# A nanobody against the helical surface of FliT

A lone tyrosine stood among the leucines and isoleucines of a mostly helical site on FliT, a flagellar protein from a Rhodocyclaceae bacterium and the target of this nanobody. All structures and binding outcomes here were predicted by computation, and none was measured in an experiment.

Target sequence: MSAPAAVTQHYTQLAEQLEALAEASAQGDLERMQTLQSAHEATLQRIQRTPTATPSPQLATLIRRALDAIGAAAPHIERLQRDAQEEMAGARNQRKVSQSYR

Starting nanobody: QVKLQESGGGLVQPGGSLRLSCASSVPNLKFILYGWYRQAPGKQRELVAGIFSDGGTYYADSVKGRFTISRDDAKNTVFLQMNSLTTEDTAVYYCNAYYFSPDGSGSYWGQGTQVTVSS

Numbering ran sequentially along each chain, without an antibody scheme. Every mutant carried substitutions in the nanobody and was compared with the parent sequence, the best design up to that point.

## Isoleucine 32 to threonine, threonine 57 to leucine

The predicted loss was large, and no reliable binding pose emerged. Ile32 in CDR1 had rested against the target's Leu44, while Thr57 in CDR2 only grazed the target. The smaller, polar threonine may have covered Leu44 poorly.

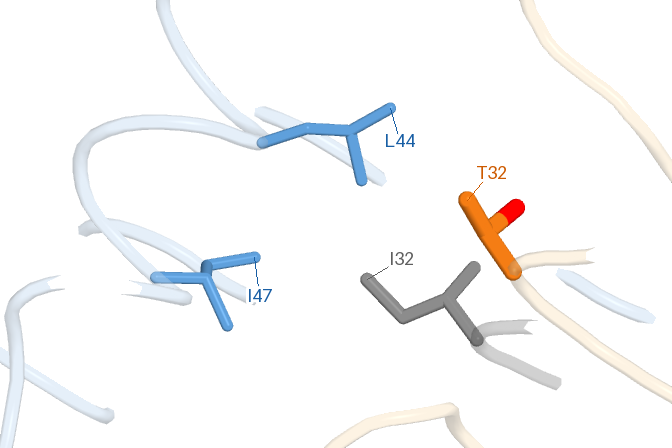
Isoleucine 32 to threonine near the target's Leu44 and Ile47, with the old side chain gray, the new one orange and target residues blue. Only one of the repeated predictions is pictured each time, with dashes for its possible hydrogen bonds; the text counts only contacts that most of the models share.

## Tyrosine 58 to alanine, serine 105 to aspartate

This mutant was a poorer predicted binder. Ala58 in CDR2 still touched the target's Ala60, Ile63 and Arg64, though presumably with less surface than the ring had offered. Asp105 in CDR3 hydrogen-bonded to the target's Gln37 through backbone. A new salt bridge from nanobody Asp61 to Arg64 did not compensate.

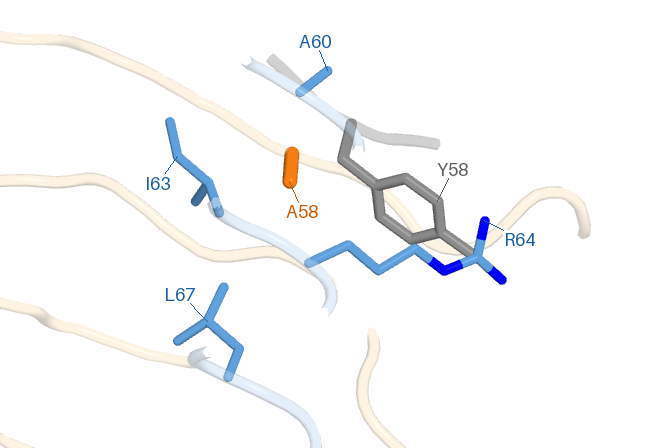
Tyrosine 58 to alanine beside the target's Ala60, Ile63, Arg64 and Leu67.

## Leucine 33 to methionine, serine 105 to glycine

The predicted effect was strongly negative, leaving no trustworthy pose. Leu33 in CDR1 had packed against the target's Leu67, and Ser105 had hydrogen-bonded to its Gln37. Both replacements were more flexible, which may have loosened these contacts.

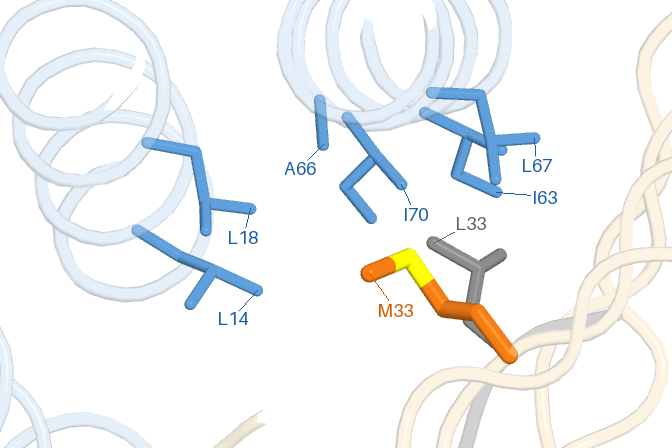
Leucine 33 to methionine among the target's Leu14, Ile63, Leu67 and Ile70.

## Phenylalanine 52 to alanine, phenylalanine 100 to isoleucine

These substitutions brought a predicted gain, and the mutant became the parent sequence. In CDR2, Ala52 kept the target's Tyr11 and Ile63 but gave up Leu14 and Leu59. In CDR3, Ile100 kept the target's Leu44 but released Glu41 and Gln45. Nanobody Tyr98 now reached Leu44 too, while Asp54 lost its hydrogen bond to Tyr11. Shedding bulk may have let the loops settle better.

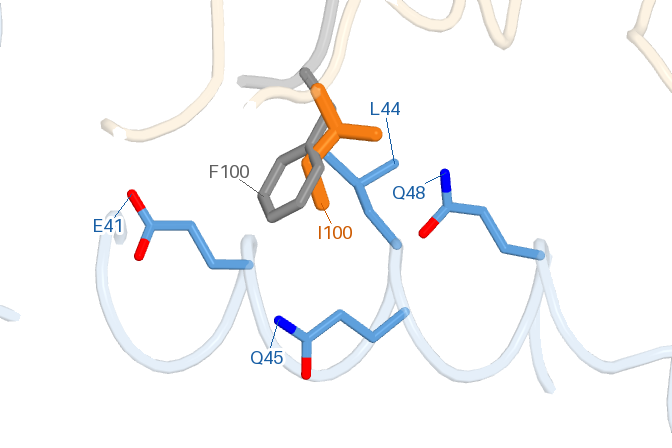
Phenylalanine 100 to isoleucine by the target's Glu41, Leu44 and Gln45.

## Asparagine 96 to aspartate, serine 107 to glycine

A large predicted loss followed. Both CDR3 residues had only brushed the target's Ile70, and Gly107 made no lasting contact. The pose shifted, and framework Tyr37 lost both its packing and its hydrogen bond with the target's Leu67. A charge near a hydrophobic surface, or a looser loop, could have been responsible.

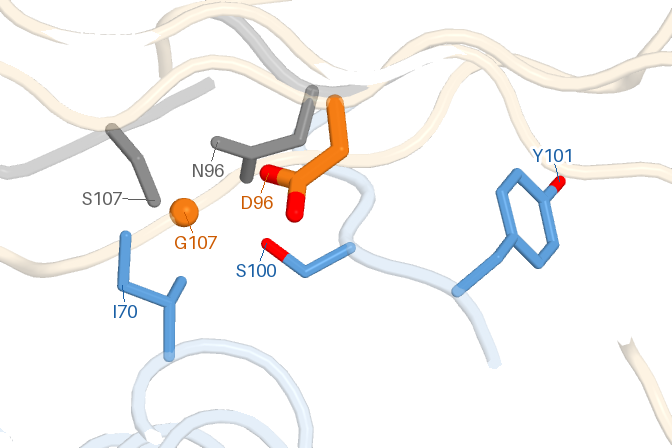
Serine 107 to glycine and asparagine 96 to aspartate, with the target's Ile70, Ser100 and Tyr101.

## Glycine 50 to threonine, tyrosine 98 to leucine

This was a far poorer predicted binder, with no dependable pose. Tyr98 had packed against the target's Leu18, His40, Leu44 and Ile70 and hydrogen-bonded to His40, a bond that leucine's side chain could not make. Threonine at CDR2 position 50 may also have crowded the target's Ile63 and Leu67.

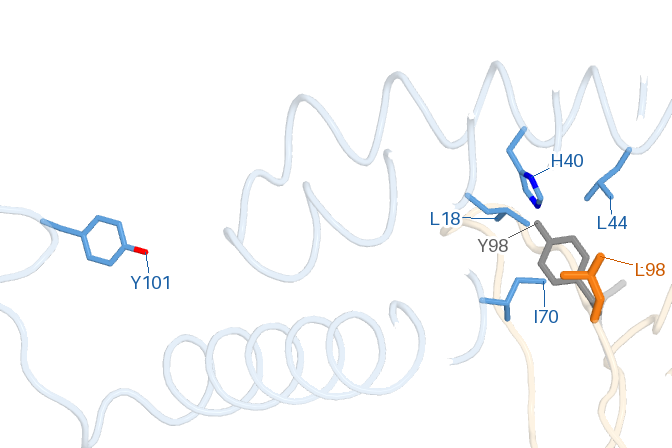
Tyrosine 98 to leucine among the target's Leu18, His40, Leu44 and Ile70.

## Leucine 33 to phenylalanine, tyrosine 108 to phenylalanine

The predicted effect was negative. Phe33 traded the target's Ile63 for Leu14, Ala66 and Ile70 while keeping Leu67, and CDR3 position 108 still had no steady partner. The pose moved, costing nanobody Tyr37 its packing on Leu67 and Tyr98 its packing on Leu44. The ring perhaps displaced its neighbours.

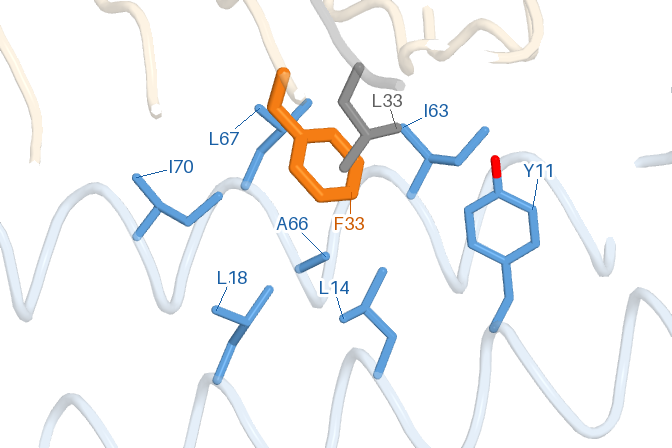
Leucine 33 to phenylalanine among the target's Leu14, Ala66, Leu67 and Ile70.

## Isoleucine 32 to tryptophan, glycine 106 to histidine

The pair produced a large predicted loss. Trp32 added the target's Ile47 to its Leu44 contact, and His106, like the glycine, found no stable partner. The contacts did not explain the loss.

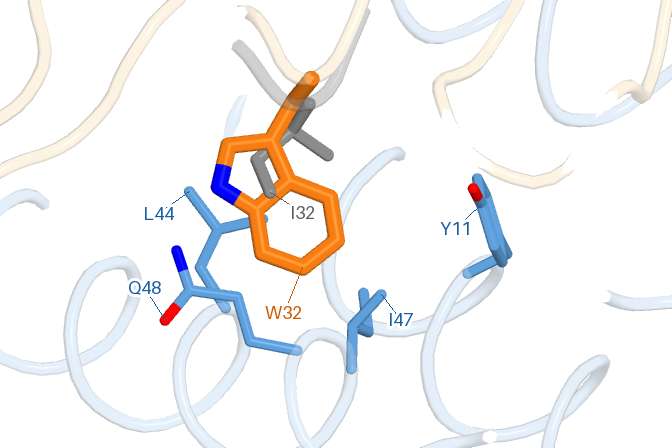
Isoleucine 32 to tryptophan near the target's Leu44 and Ile47.

## Glycine 35 to alanine, tyrosine 58 to glutamine

Here the predicted effect was strongly negative. Ala35 in CDR1 still only skimmed the target's Leu67. Gln58 hydrogen-bonded to the backbone of the target's Ala60 but left Ile63, and nanobody Ala52 came off Tyr11. The polar bond may have been a poor exchange for hydrophobic cover.

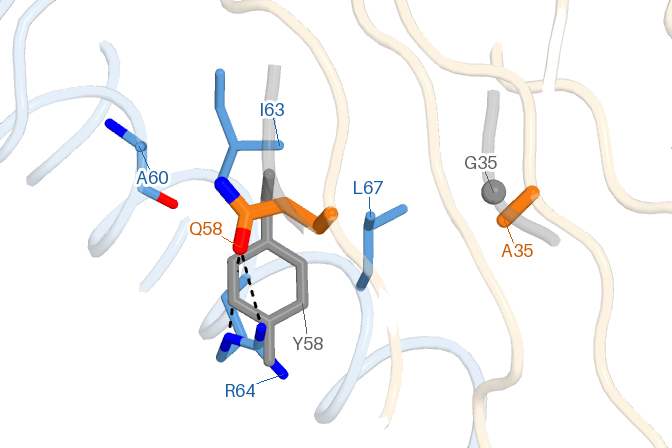
Tyrosine 58 to glutamine and glycine 35 to alanine, with the target's Ala60, Ile63, Arg64 and Leu67.

## Glycine 50 to arginine, tyrosine 58 to leucine

The mutant was a much poorer predicted binder and could not be placed with confidence. Arginine put a long, charged side chain where glycine had lain near the target's Ile63 and Leu67, probably an awkward fit. Leucine also removed the ring that had covered the target's Arg64.

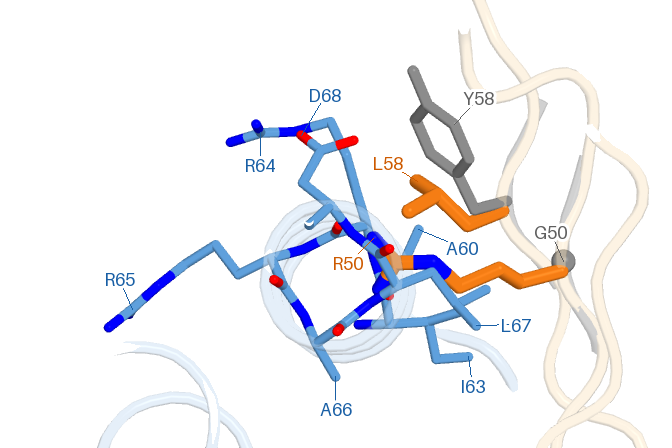
Tyrosine 58 to leucine and glycine 50 to arginine, laid onto the earlier design's pose by the target's Ile63, Arg64 and Leu67.

## Alanine 52 to glycine, isoleucine 100 to serine

Predicted binding was essentially unchanged, so the parent sequence stayed. Gly52 largely withdrew from the target's Tyr11 and Ile63, while Ser100 still met Leu44. Nanobody Tyr98 lost its hydrogen bond to the target's His40, which suggested that this bond was dispensable here.

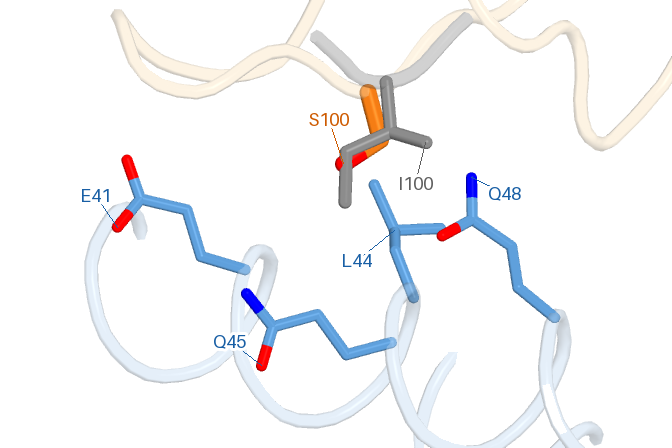
Isoleucine 100 to serine near the target's Leu44 and Gln45.

## Serine 53 to isoleucine, glycine 56 to isoleucine

The predicted effect was positive, and both CDR2 substitutions were carried forward. Where glycine had hardly reached the target, Ile56 packed against its Tyr11, Leu59 and Ile63. Ile53 only grazed Tyr11, and nanobody Asp54 regained its hydrogen bond to that tyrosine. Filling the hydrophobic patch seemed the likeliest cause, although neither substitution was tested alone.

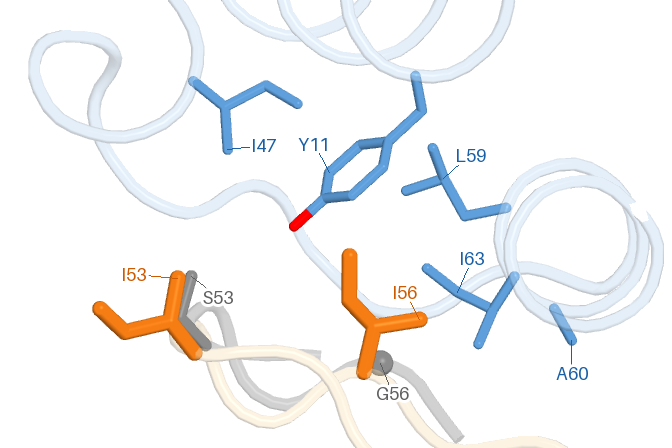
Glycine 56 to isoleucine and serine 53 to isoleucine, with the target's Tyr11, Ile47, Leu59 and Ile63.

## Glycine 35 to arginine, tyrosine 99 to leucine

The result was a large predicted loss, without a credible pose. Gly35 had lain lightly against the target's Leu67, and Tyr99 in CDR3 against its Leu44. Since the alanine mutant had also fared badly, position 35 may have lacked room for a side chain.

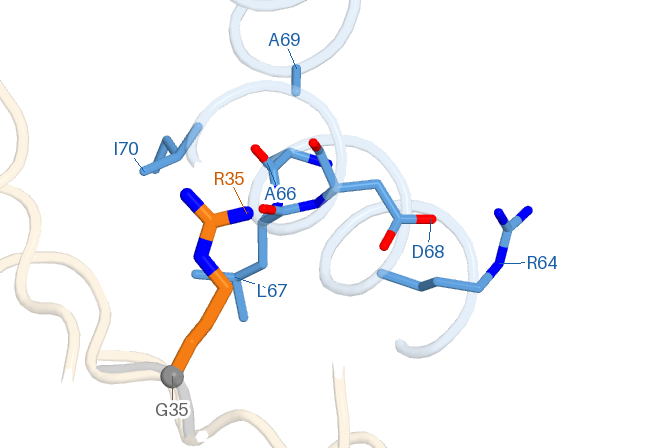
Glycine 35 to arginine, laid onto the earlier design's pose by the target's Ala66, Leu67 and Ile70.

## Alanine 52 to serine, isoleucine 100 to leucine

This mutant was a better predicted binder and became the parent sequence. Ser52 kept its packing on the target's Tyr11 and added a hydrogen bond to it, while Leu100 extended from the target's Leu44 to Gln45. Either addition could have outweighed the contacts that nanobody Leu33 lost with Ile63 and Tyr58 with Ala60.

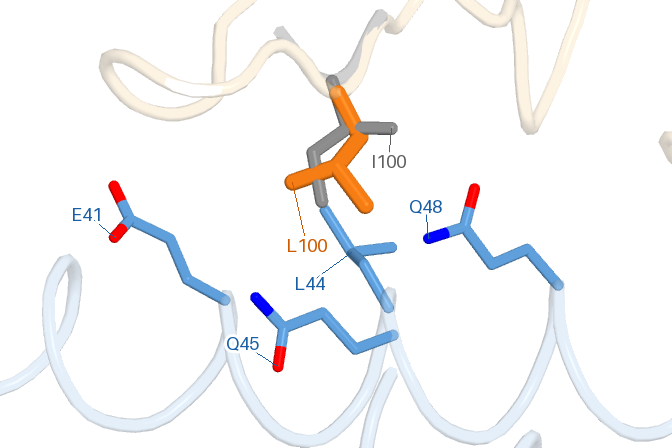
Isoleucine 100 to leucine against the target's Leu44 and Gln45.

## Tyrosine 58 to phenylalanine, leucine 100 to phenylalanine

The predicted effect was neutral, and neither substitution was kept. Phe58 held the target's Arg64 and added Ile63, suggesting that the hydroxyl was not essential. Phe100 spread to the target's Glu41 and Gln48, but nanobody Ser105 lost a backbone hydrogen bond to Glu41.

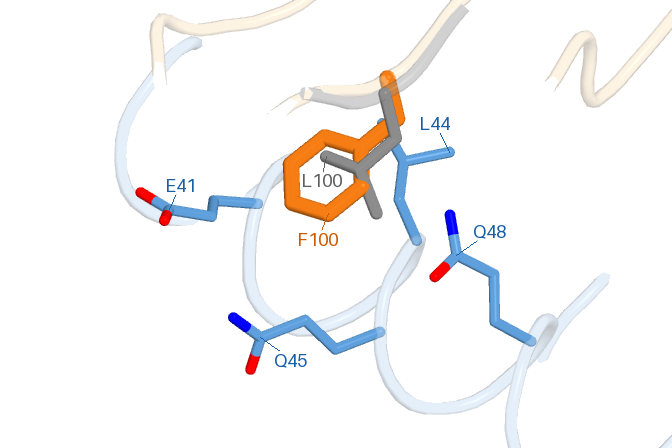
Leucine 100 to phenylalanine beside the target's Glu41, Leu44, Gln45 and Gln48.

## Lysine 30 to aspartate, isoleucine 56 to methionine

There was no clear predicted gain or loss, and the parent sequence remained. Asp30 in CDR1 formed a hydrogen bond to the target's Gln48, which lysine had scarcely reached. Met56 left the target's Tyr11 for Thr54 and Pro55 but kept Ala53, Leu59 and Ile63, apparently preserving enough hydrophobic cover.

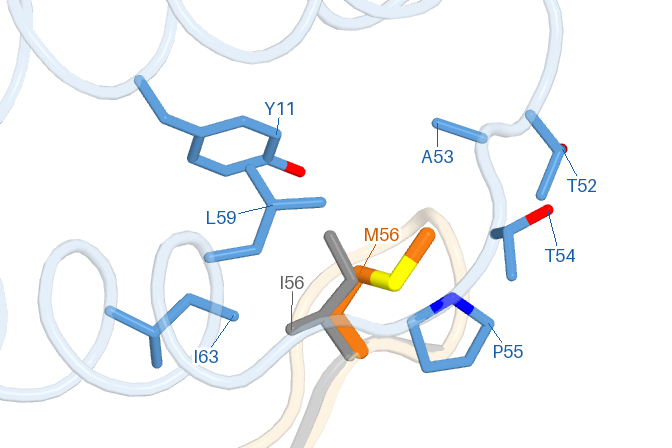
Isoleucine 56 to methionine among the target's Tyr11, Pro55, Leu59 and Ile63.

## Leucine 33 to tyrosine, tyrosine 58 to phenylalanine

Together these gave a predicted loss. Tyr33 reached the target's Tyr11, Leu14, Ile63 and Ala66 as well as Leu67, while Phe58 stayed on Arg64. Because Phe58 had appeared in a neutral mutant, suspicion fell on the bulk of Tyr33.

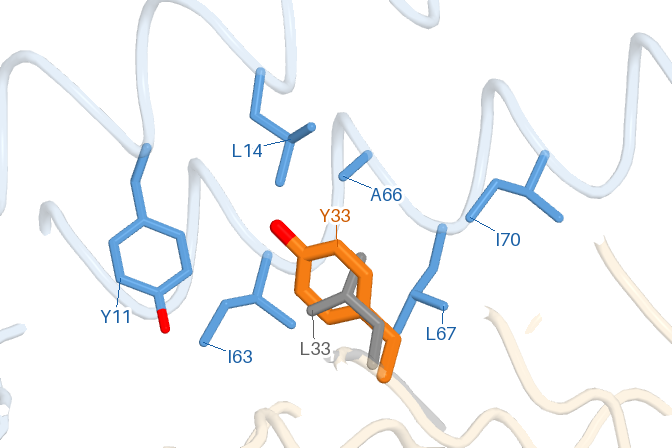
Leucine 33 to tyrosine among the target's Tyr11, Leu14, Ile63 and Leu67.

## Leucine 33 to tryptophan, tyrosine 34 to serine

This CDR1 mutant was a far poorer predicted binder. Trp33 left the target's Leu67 to spread from Tyr11 to Ile70 and hydrogen-bond to His40, while position 34 remained marginal. Nanobody Asp54 and Ser105 lost hydrogen bonds to the target's Tyr11 and Gln37, respectively, so the large ring may have disturbed both loops.

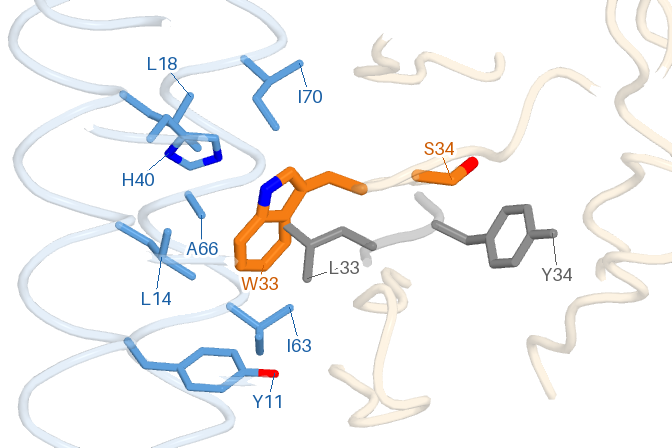
Leucine 33 to tryptophan and tyrosine 34 to serine, with the target's Tyr11, Leu14, His40 and Ile70.

## What the target wanted

The best design carried Ser52, Ile53, Ile56 and Leu100. It was a far better predicted binder than the start, with a confidently modelled interface.

Final nanobody: QVKLQESGGGLVQPGGSLRLSCASSVPNLKFILYGWYRQAPGKQRELVAGISIDGITYYADSVKGRFTISRDDAKNTVFLQMNSLTTEDTAVYYCNAYYLSPDGSGSYWGQGTQVTVSS

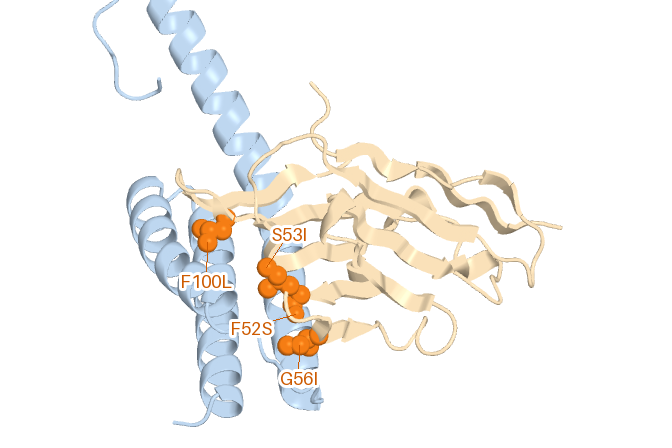
The whole final complex, with the target pale blue, the nanobody pale orange and the side chains that differed from the start as orange spheres.

The predictions favored a hydrophobic centre with hydrogen bonds around it. Nanobody Leu33, Tyr37 and Leu47 gathered on the target's Leu67, and Trp109 covered its Ile70, Gly71 and Ala74. Tyr98 spanned the target's Leu18, His40, Leu44 and Ile70, with Ile32 also on Leu44 and Ser105 bonding to Gln37 and His40.

Around the target's Tyr11, the favored arrangement was small, polar Ser52 and Asp54, with a hydrophobic residue at nanobody position 56 covering the target's Leu59 and Ile63. Position 58 did best with an aromatic ring against the target's Arg64. Position 100 was tolerant, with leucine in the best design.

The predictions argued against replacing nanobody Ile32 or Tyr98, putting rings or methionine at position 33, or adding side chains at glycines 35 and 50. All substitutions came in pairs, so these attributions remained inferences, but extra contacts alone repeatedly failed to improve predicted binding.